# Mutating a minibinder against a bacterial RES domain-containing protein

The target was a bacterial RES domain-containing protein.

Target sequence: MGEVWSRVSGSFYRAVNPAHQDAALRGSRLAGRYSKPNQRTLYLSSSPEGVDAAMIAHAQGRVDELVLLKFHVEAHNIVDLRDPAVLLVAGVNLAEAVAPWQDIVKNGGEPASWKVRRLEGLGATGLIDPSRKRPGRWHLTLFRWNSADAPRVALD

Starting minibinder: MKLVTEIVRVKDYEETLKKVSKYLDKVDDNEPIYVDIEPVDPNDPNNVKVVLAEEFYEKVMKIVKQ

Computed backbone of the complex, before any changes:
Amino acid sequence: MGEVWSRVSGSFYRAVNPAHQDAALRGSRLAGRYSKPNQRTLYLSSSPEGVDAAMIAHAQGRVDELVLLKFHVEAHNIVDLRDPAVLLVAGVNLAEAVAPWQDIVKNGGEPASWKVRRLEGLGATGLIDPSRKRPGRWHLTLFRWNSADAPRVALD
Amino acid sequence: MKLVTEIVRVKDYEETLKKVSKYLDKVDDNEPIYVDIEPVDPNDPNNVKVVLAEEFYEKVMKIVKQ
């Protein structure tokens, strides 16, 4: 029995522009590893060190330090890309998931990692992947939240 | 991409994570990095499962086994 769904409960972190702190639960409309422009997605880190100055580069001319926010999350139907058995059962092409994306998007292309979003159509509410440079830390990406039958996310 | 899984006892889990992170900080951002190191049992944090792309095996496992 290969179980593709995981449940997640606990504290997660996101850095936001202080001017937009009251809108933090709306997620991001910017292109990301698993999201097209305007495809709202909530990118969360399992730890404060997983949130870094890379977010500042996307803040468009802000000179203020970003604010680190802490969220409590209760999520279900999460696909855990840290587990090789889950990758197999869910049909995730790992080479696509970990492929570079930022330069491709900057140059107007469509990175292979966007194909991973198909998991949403299969019933996933989000996914977990390992932090690329902080082993043992990981990120939680939510495709939907705070709606009927969706993960619950609350600012601490 | 081929993943390798190893179960290893380390001296100090948090210190191991810091050492591996220091190595990965030097890896080109365009490399398709996949390295995960987590306790098998949260109550025994120095017995870890390492799941990584085979390209990183030699360098990472050398650090993990220090």
């Amino acid at each position: 029995m290969g179980e593709v769904w995981s449940r997640v409960s606990g504290s997660f972190y996101r850095a936001v522009n202080p001017a937009h702190q009251d809108a933090a639960l709306r997620g991001s409309r910017l292109a990301g590893r698993y999201s097209k422009p305007n495809q709202r997605t909530l990118y969360l880190s399992s730890s404060p060190e997983g949130v870094d100055a890379a977010m500042i580069a996307h803040a468009q001319g802000r000179v203020d330090e970003l604010v680190l926010l802490k969220f409590h999350v209760e999520a279900h139907n999460i696909v855990d890309l840290r587990d090789p058995a889950v990758l197999l059962v869910a049909g995730v092409n790992l080479a696509e998931a970990v492929a570079p994306w930022q330069d491709i998007v900057k140059n107007g292309g469509e990175p292979a990692s966007w194909k991973v979003r198909r998991l949403e159509g299969l019933g996933a509410t989000g996914l977990i992947d390992p932090s690329r440079k902080r082993p043992g830390r990981w990120h939680l990406t939510l495709f939907r939240w705070n709606s009927a039958d969706a993960p619950r996310v609350a600012l601490d | 991409m081929k993943l390798v899984t190893e179960i290893v006892r380390v001296k100090d889990y948090e210190e191991t994570l810091k050492k591996v992170s220091k190595y990965l900080d030097k890896v080109d951002d365009n490399e398709p990095i996949y390295v995960d190191i987590e306790p098998v049992d949260p109550n025994d944090p120095n017995n870890v499962k390492v799941v990584l792309a085979e390209e990183f095996y030699e360098k990472v496992m050398k650090i993990v086994k220090q």

All structures and outcomes here were predicted by computer, and no binding was measured.

## Design 1: Glu14Tyr/Asp29Ser

Binder Glu14, in the first helix, formed a salt bridge with target Arg137, while loop residue Asp29 formed one with Lys133. From the prediction, it would seem that Glu14Tyr/Asp29Ser left affinity far lower, so the starting design remained the template.

Both bridges disappeared, although Ser29 kept a backbone hydrogen bond to target Arg132. Their loss need not explain the drop: a bulky tyrosine might also have disturbed the helix, whose Leu17 lost touch with target Gly136.

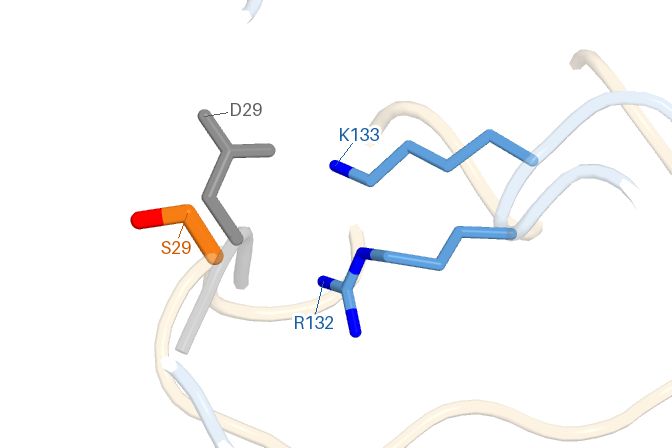
Asp29Ser beside target Arg132 and Lys133, with the old side chain gray, the new one orange and target residues blue. In every panel, a dashed line is a polar contact in that particular model; the description keeps to bonds found in a majority of the models.

## Design 2: Tyr34Ser/Glu38Trp

On the binder's second strand, Tyr34 hydrogen-bonded to the backbone of target Leu81 and Arg82 and lay against Leu94 and Pro130. Glu38 made a salt bridge with Arg82. Against the template, the pair likely lost on predicted binding and was dropped.

Ser34 only grazed Leu94, and Trp38 hardly reached Arg82. Serine is probably too short to replace either the ring or its hydroxyl, though the two mutations could not be judged separately.

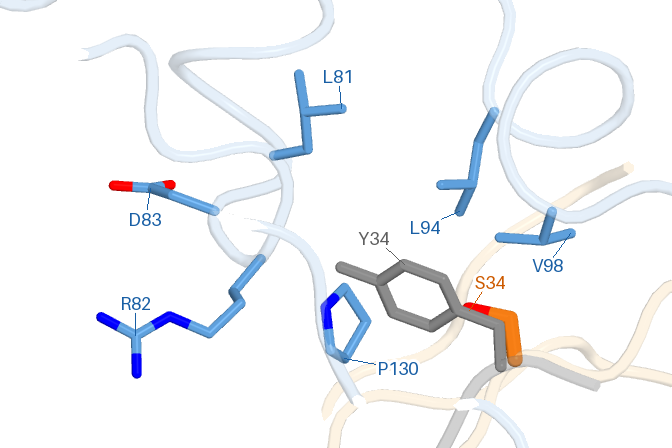
Tyr34Ser with target Leu81, Arg82, Leu94 and Pro130.

## Design 3: Leu17Val/Leu24Ile

Both leucines sat in the binder's first helix. Leu17 touched target Pro135 and Gly136, while Leu24 touched Lys133 and Pro135 and made a backbone hydrogen bond to Lys133. Carrying these mutations, the binder formed a weaker modelled interaction than the template did.

Val17 only brushed Pro135. Ile24 kept its packing, but the backbone bonds from binder positions 24 and 27 to Lys133 vanished. Beta-branched residues suit helices less well than leucine, so either mutation may have unsettled this segment.

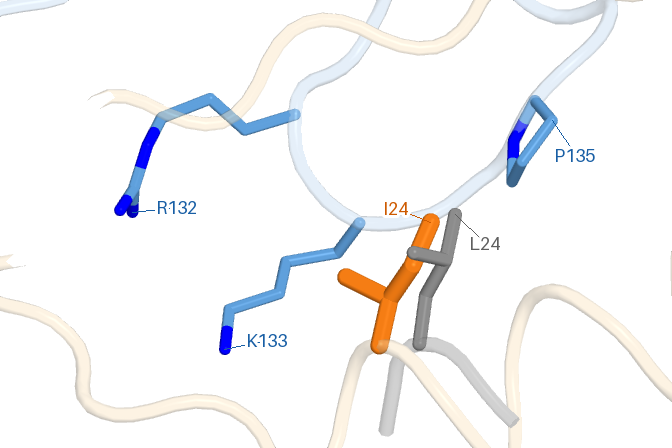
Leu24Ile near target Arg132, Lys133 and Pro135.

## Design 4: Glu31Lys

Binder Glu31, in a loop, reached target Arg132 through a backbone hydrogen bond. As far as predicted binding went, Glu31Lys was neutral, and the template stayed unchanged.

Lys31 kept that bond. The charge reversal was presumably tolerated because the main chain made the contact.

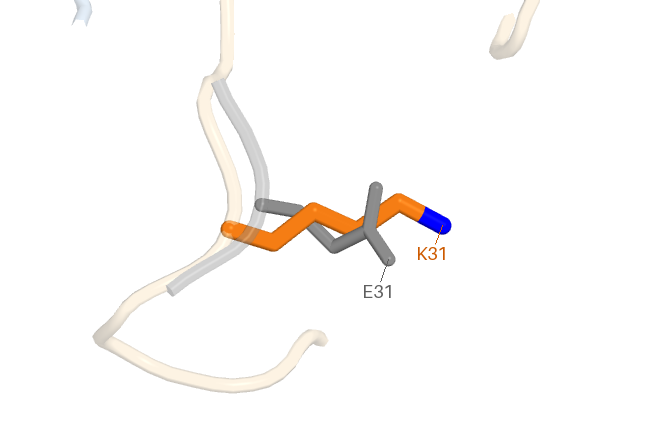
Glu31Lys, with no target residue near enough to be drawn.

## Design 5: Glu38Arg

Binder Glu38 rested against target Arg82 and paired with its positive charge. Computed against the template, Glu38Arg came out positive for binding and became the new template.

Arg38 still lay against Arg82, now with like charges close together, and also touched Gly136. Arginines can stack their flat guanidinium groups, which might offset the repulsion, but the contacts did not clearly explain the gain.

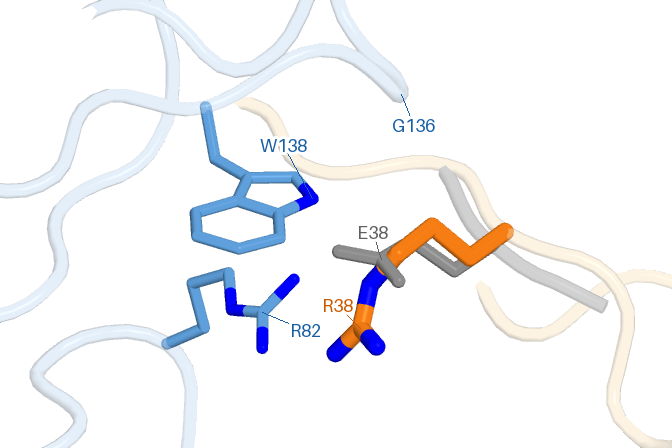
Glu38Arg with target Arg82, Gly136 and Trp138.

## Design 6: Leu3Ile/Asn43Lys

Leu3, on the binder's first strand, touched target Pro84 and Leu94, whereas loop residue Asn43 had no lasting contact with the target. It would seem that the pair raised predicted affinity, and both mutations joined Arg38 in the template.

Ile3 kept the same partners, and Lys43 also stayed clear of the target. Isoleucine favors strands and may have steadied this hydrophobic contact, but neither mutation was tested alone, so the credit could not be assigned.

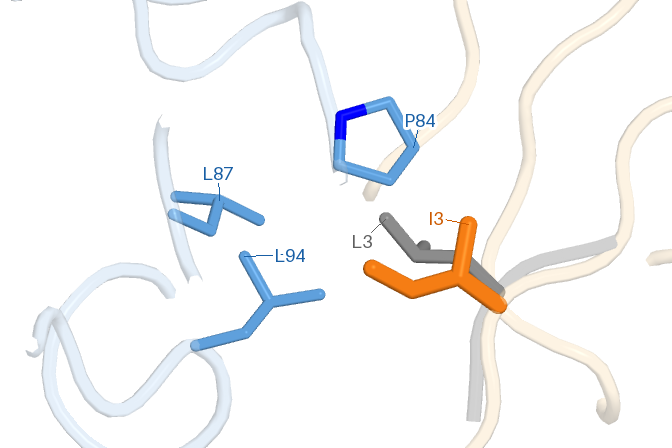
Leu3Ile against target Pro84, Leu87 and Leu94.

## Design 7: Val20Thr

Val20, in the binder's first helix, leaned on target Pro135. Against the template, Val20Thr likely tied on predicted binding and was not kept.

Thr20 held the same contact. Threonine has nearly the shape of valine, which suggested that size mattered more here than a fully nonpolar surface.

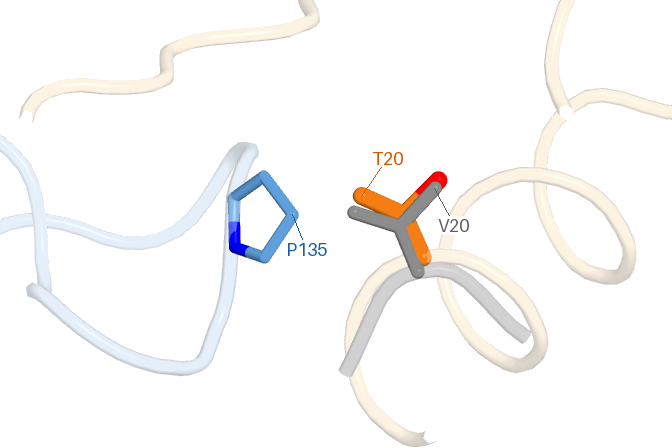
Val20Thr next to target Pro135.

## Design 8: Val35Ile/Val51Ala

Binder Val35, on the second strand, only skimmed target Pro130, Ser131 and Pro135. Val51, on the third, touched Pro84. With Val35Ile/Val51Ala, the modelled interaction was weaker than the template's.

Ile35 settled against Pro135, but Ala51 fell short of Pro84. Binder Ile3 lost Pro84 too, and Tyr34 lost its bond to the Arg82 backbone. Either thinner packing around Pro84 or crowding from the larger Ile35 could have been responsible.

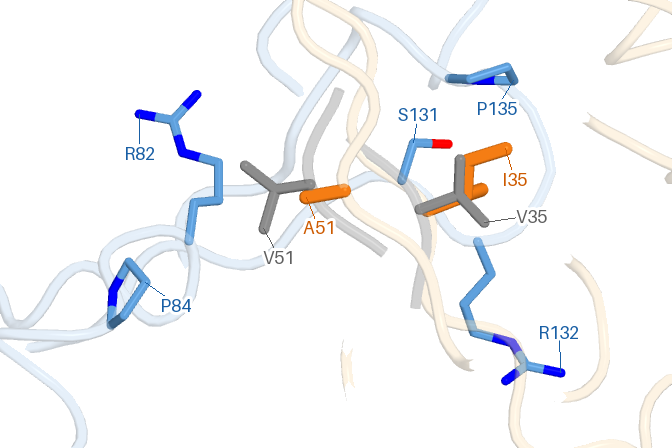
Val35Ile/Val51Ala with target Arg82, Pro84, Ser131, Arg132 and Pro135.

## Design 9: Tyr34Met

In the template, binder Tyr34 touched target Leu94, Val98 and Pro130 and hydrogen-bonded to the Leu81 and Arg82 backbone. For predicted binding, Tyr34Met was strongly detrimental.

Met34 reached Arg82, Leu94 and Pro130, but lost Val98 and the hydrogen bonds. This single mutation suggested that a flexible, greasy chain could not replace a rigid ring with a polar tip.

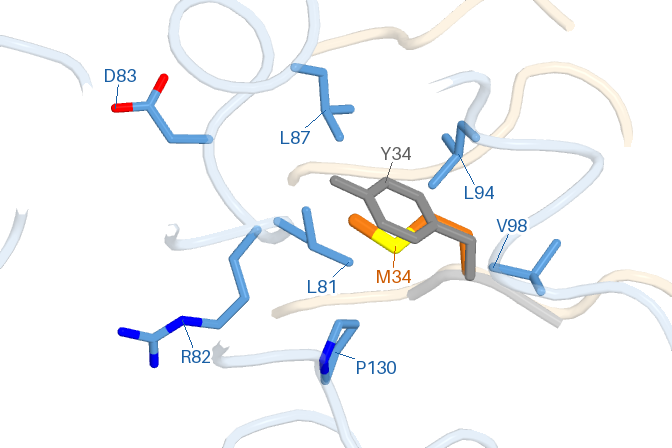
Tyr34Met among target Leu81, Arg82, Leu94, Val98 and Pro130.

## Design 10: Tyr34Phe/Arg38Tyr

Binder Tyr34 combined ring packing with hydrogen bonds to the target's backbone, and Arg38 touched target Arg82 and Gly136. Computed against the template, the pair was negative for binding.

Phe34 preserved the packing with Leu94, Val98 and Pro130 but had no hydroxyl for the hydrogen bonds, and Tyr38 no longer engaged the target. Either could have contributed, although every replacement of Tyr34 had now lost those bonds and appeared in a poorer design.

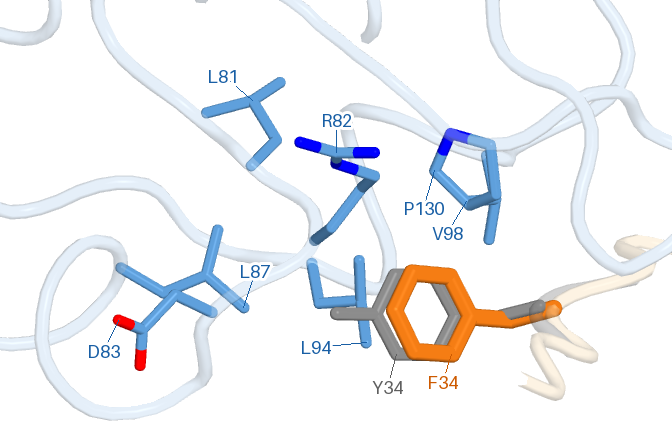
Tyr34Phe surrounded by target Leu81, Arg82, Leu94, Val98 and Pro130.

## Design 11: Val20Trp

Binder Val20 offered a compact surface to target Pro135. It would seem that Val20Trp left predicted affinity far below the template's.

Trp20 still touched Pro135, while binder Ile33 lost Lys133. Such modest contact changes hardly explained the drop. Since threonine had been tolerated, the indole was probably too large for the space.

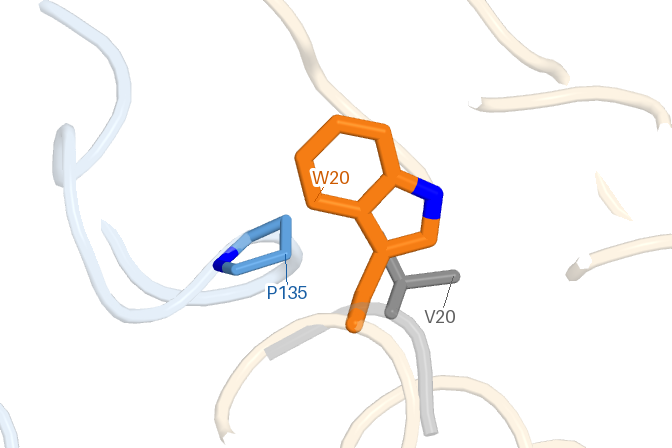
Val20Trp beside target Pro135.

## Design 12: Asp29Asn

Binder Asp29 made a salt bridge with target Lys133 and a backbone hydrogen bond to Arg132. Against the template, Asp29Asn likely tied on computed binding and was set aside.

Asn29 kept the backbone bond and gave up the bridge. That charge pair therefore looked dispensable, and its loss alone was unlikely to explain design 1.

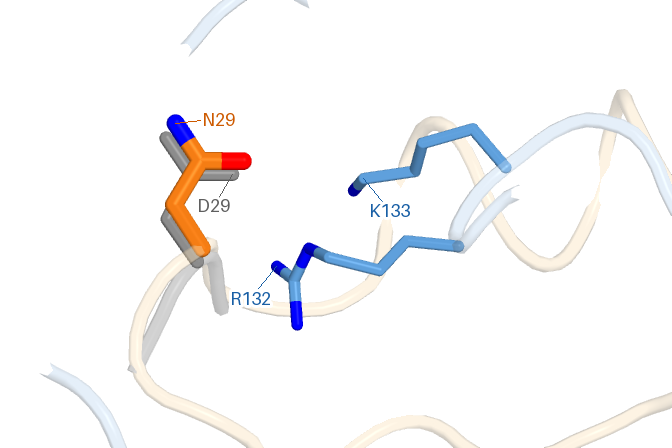
Asp29Asn near target Arg132 and Lys133.

## Design 13: Ile3Phe

Binder Ile3 sat against target Pro84 and Leu94. Carrying Ile3Phe, the binder formed a predicted interaction weaker than the template's.

Phe3 touched Leu94 and Ala95 but left Pro84. Binder Met1 lost Leu94, and Tyr34 lost its bond to Leu81. The ring apparently displaced its neighbors in a patch that had accommodated both leucine and isoleucine.

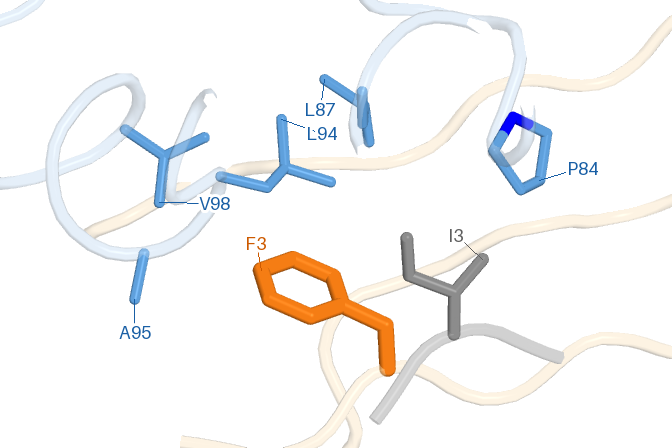
Ile3Phe with target Pro84, Leu94 and Ala95.

## Design 14: Leu24Asp/Val27Phe

Binder Leu24 lay against target Lys133 and Pro135, and both it and loop residue Val27 made backbone hydrogen bonds to Lys133. As far as modelled binding went, the pair was severely detrimental.

Asp24 merely grazed Arg132 and Lys133, forming no salt bridge, and Phe27 made no persistent contact. As in design 3, the backbone bonds were gone. This segment probably needed a precise shape to hold Lys133, though the blame could not be divided.

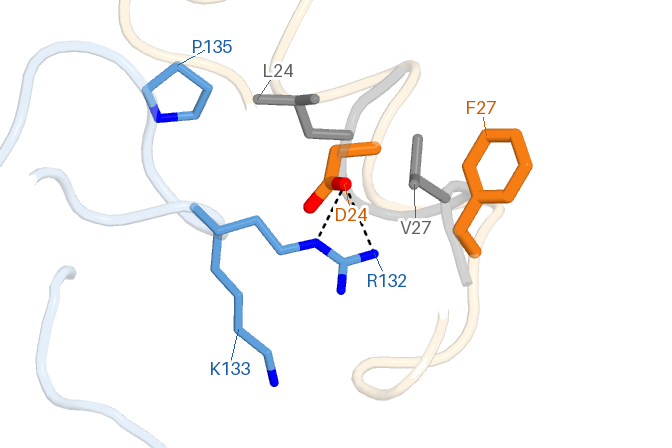
Leu24Asp/Val27Phe near target Arg132, Lys133 and Pro135.

## Design 15: Glu14Asp/Asn30Asp

Binder Glu14 formed the salt bridge with target Arg137, and loop residue Asn30 touched Pro100. Computed against the template, the pair was flat for binding and was not carried forward.

The shorter Asp14 lost Arg137, while the similarly sized Asp30 kept Pro100. Unless the mutations offset each other, this bridge also contributed little. Design 1 may thus have suffered from the particular replacements, or from losing both bridges together.

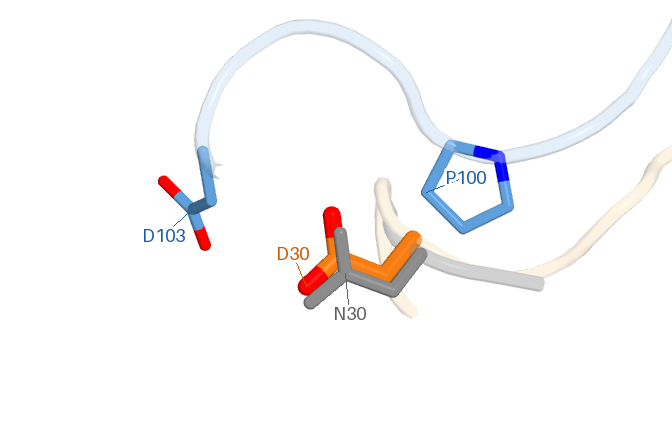
Asn30Asp with target Pro100 and Asp103.

## Design 16: Asp25Glu

Asp25, in the binder's first helix, formed a salt bridge with target Arg134. It would seem that Asp25Glu left predicted affinity where it was, so the template stood.

Glu25 kept the bridge, and binder Ser21 switched from packing against Arg134 to hydrogen-bonding with it. The flexible arginine could presumably accommodate either acid.

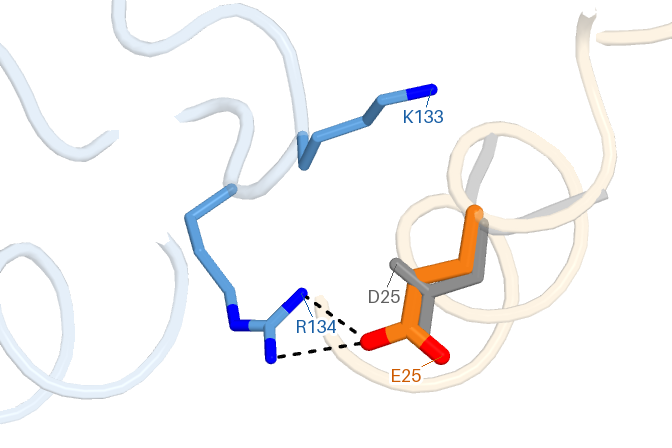
Asp25Glu beside target Lys133 and Arg134.

## The best design and what the target favors

Design 6, carrying Leu3Ile/Glu38Arg/Asn43Lys, was best overall. It was predicted to bind far better than the start, with a confidently modelled interface.

Final sequence: MKIVTEIVRVKDYEETLKKVSKYLDKVDDNEPIYVDIRPVDPKDPNNVKVVLAEEFYEKVMKIVKQ

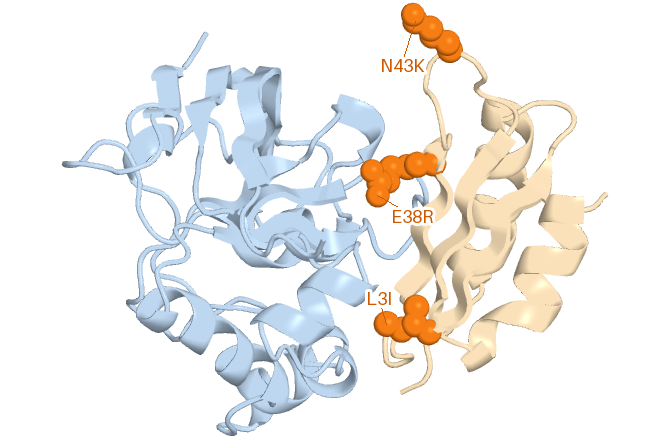
The final complex, with the target pale blue, the binder pale orange and side chains that differ from the start as orange spheres.

The predictions favored tyrosine at binder position 34, with its ring against target Leu94, Val98 and Pro130 and its hydroxyl reaching the Leu81 and Arg82 backbone. Nearby, Pro84 and Leu94 suited aliphatic side chains: isoleucine at binder position 3, which arrived together with Lys43, and valine at 51. Opposite target Arg82, arginine beat glutamate at position 38 despite the like charges.

Along the target's Arg132 to Pro135 loop, the predictions favored keeping binder Leu17, Leu24 and Val27, a small residue such as valine or threonine at 20, and the backbone hydrogen bonds to Arg132 and Lys133. Charge looked negotiable at binder positions 29 and 31, and either acid served at 25.

The changes to avoid were large aromatics at binder positions 3 and 20, replacement of Tyr34, and mutations that loosened the hold on target Lys133 or Pro84. Aromatics at 14, 27 and 38 also appeared only in poorer designs, though always alongside another mutation.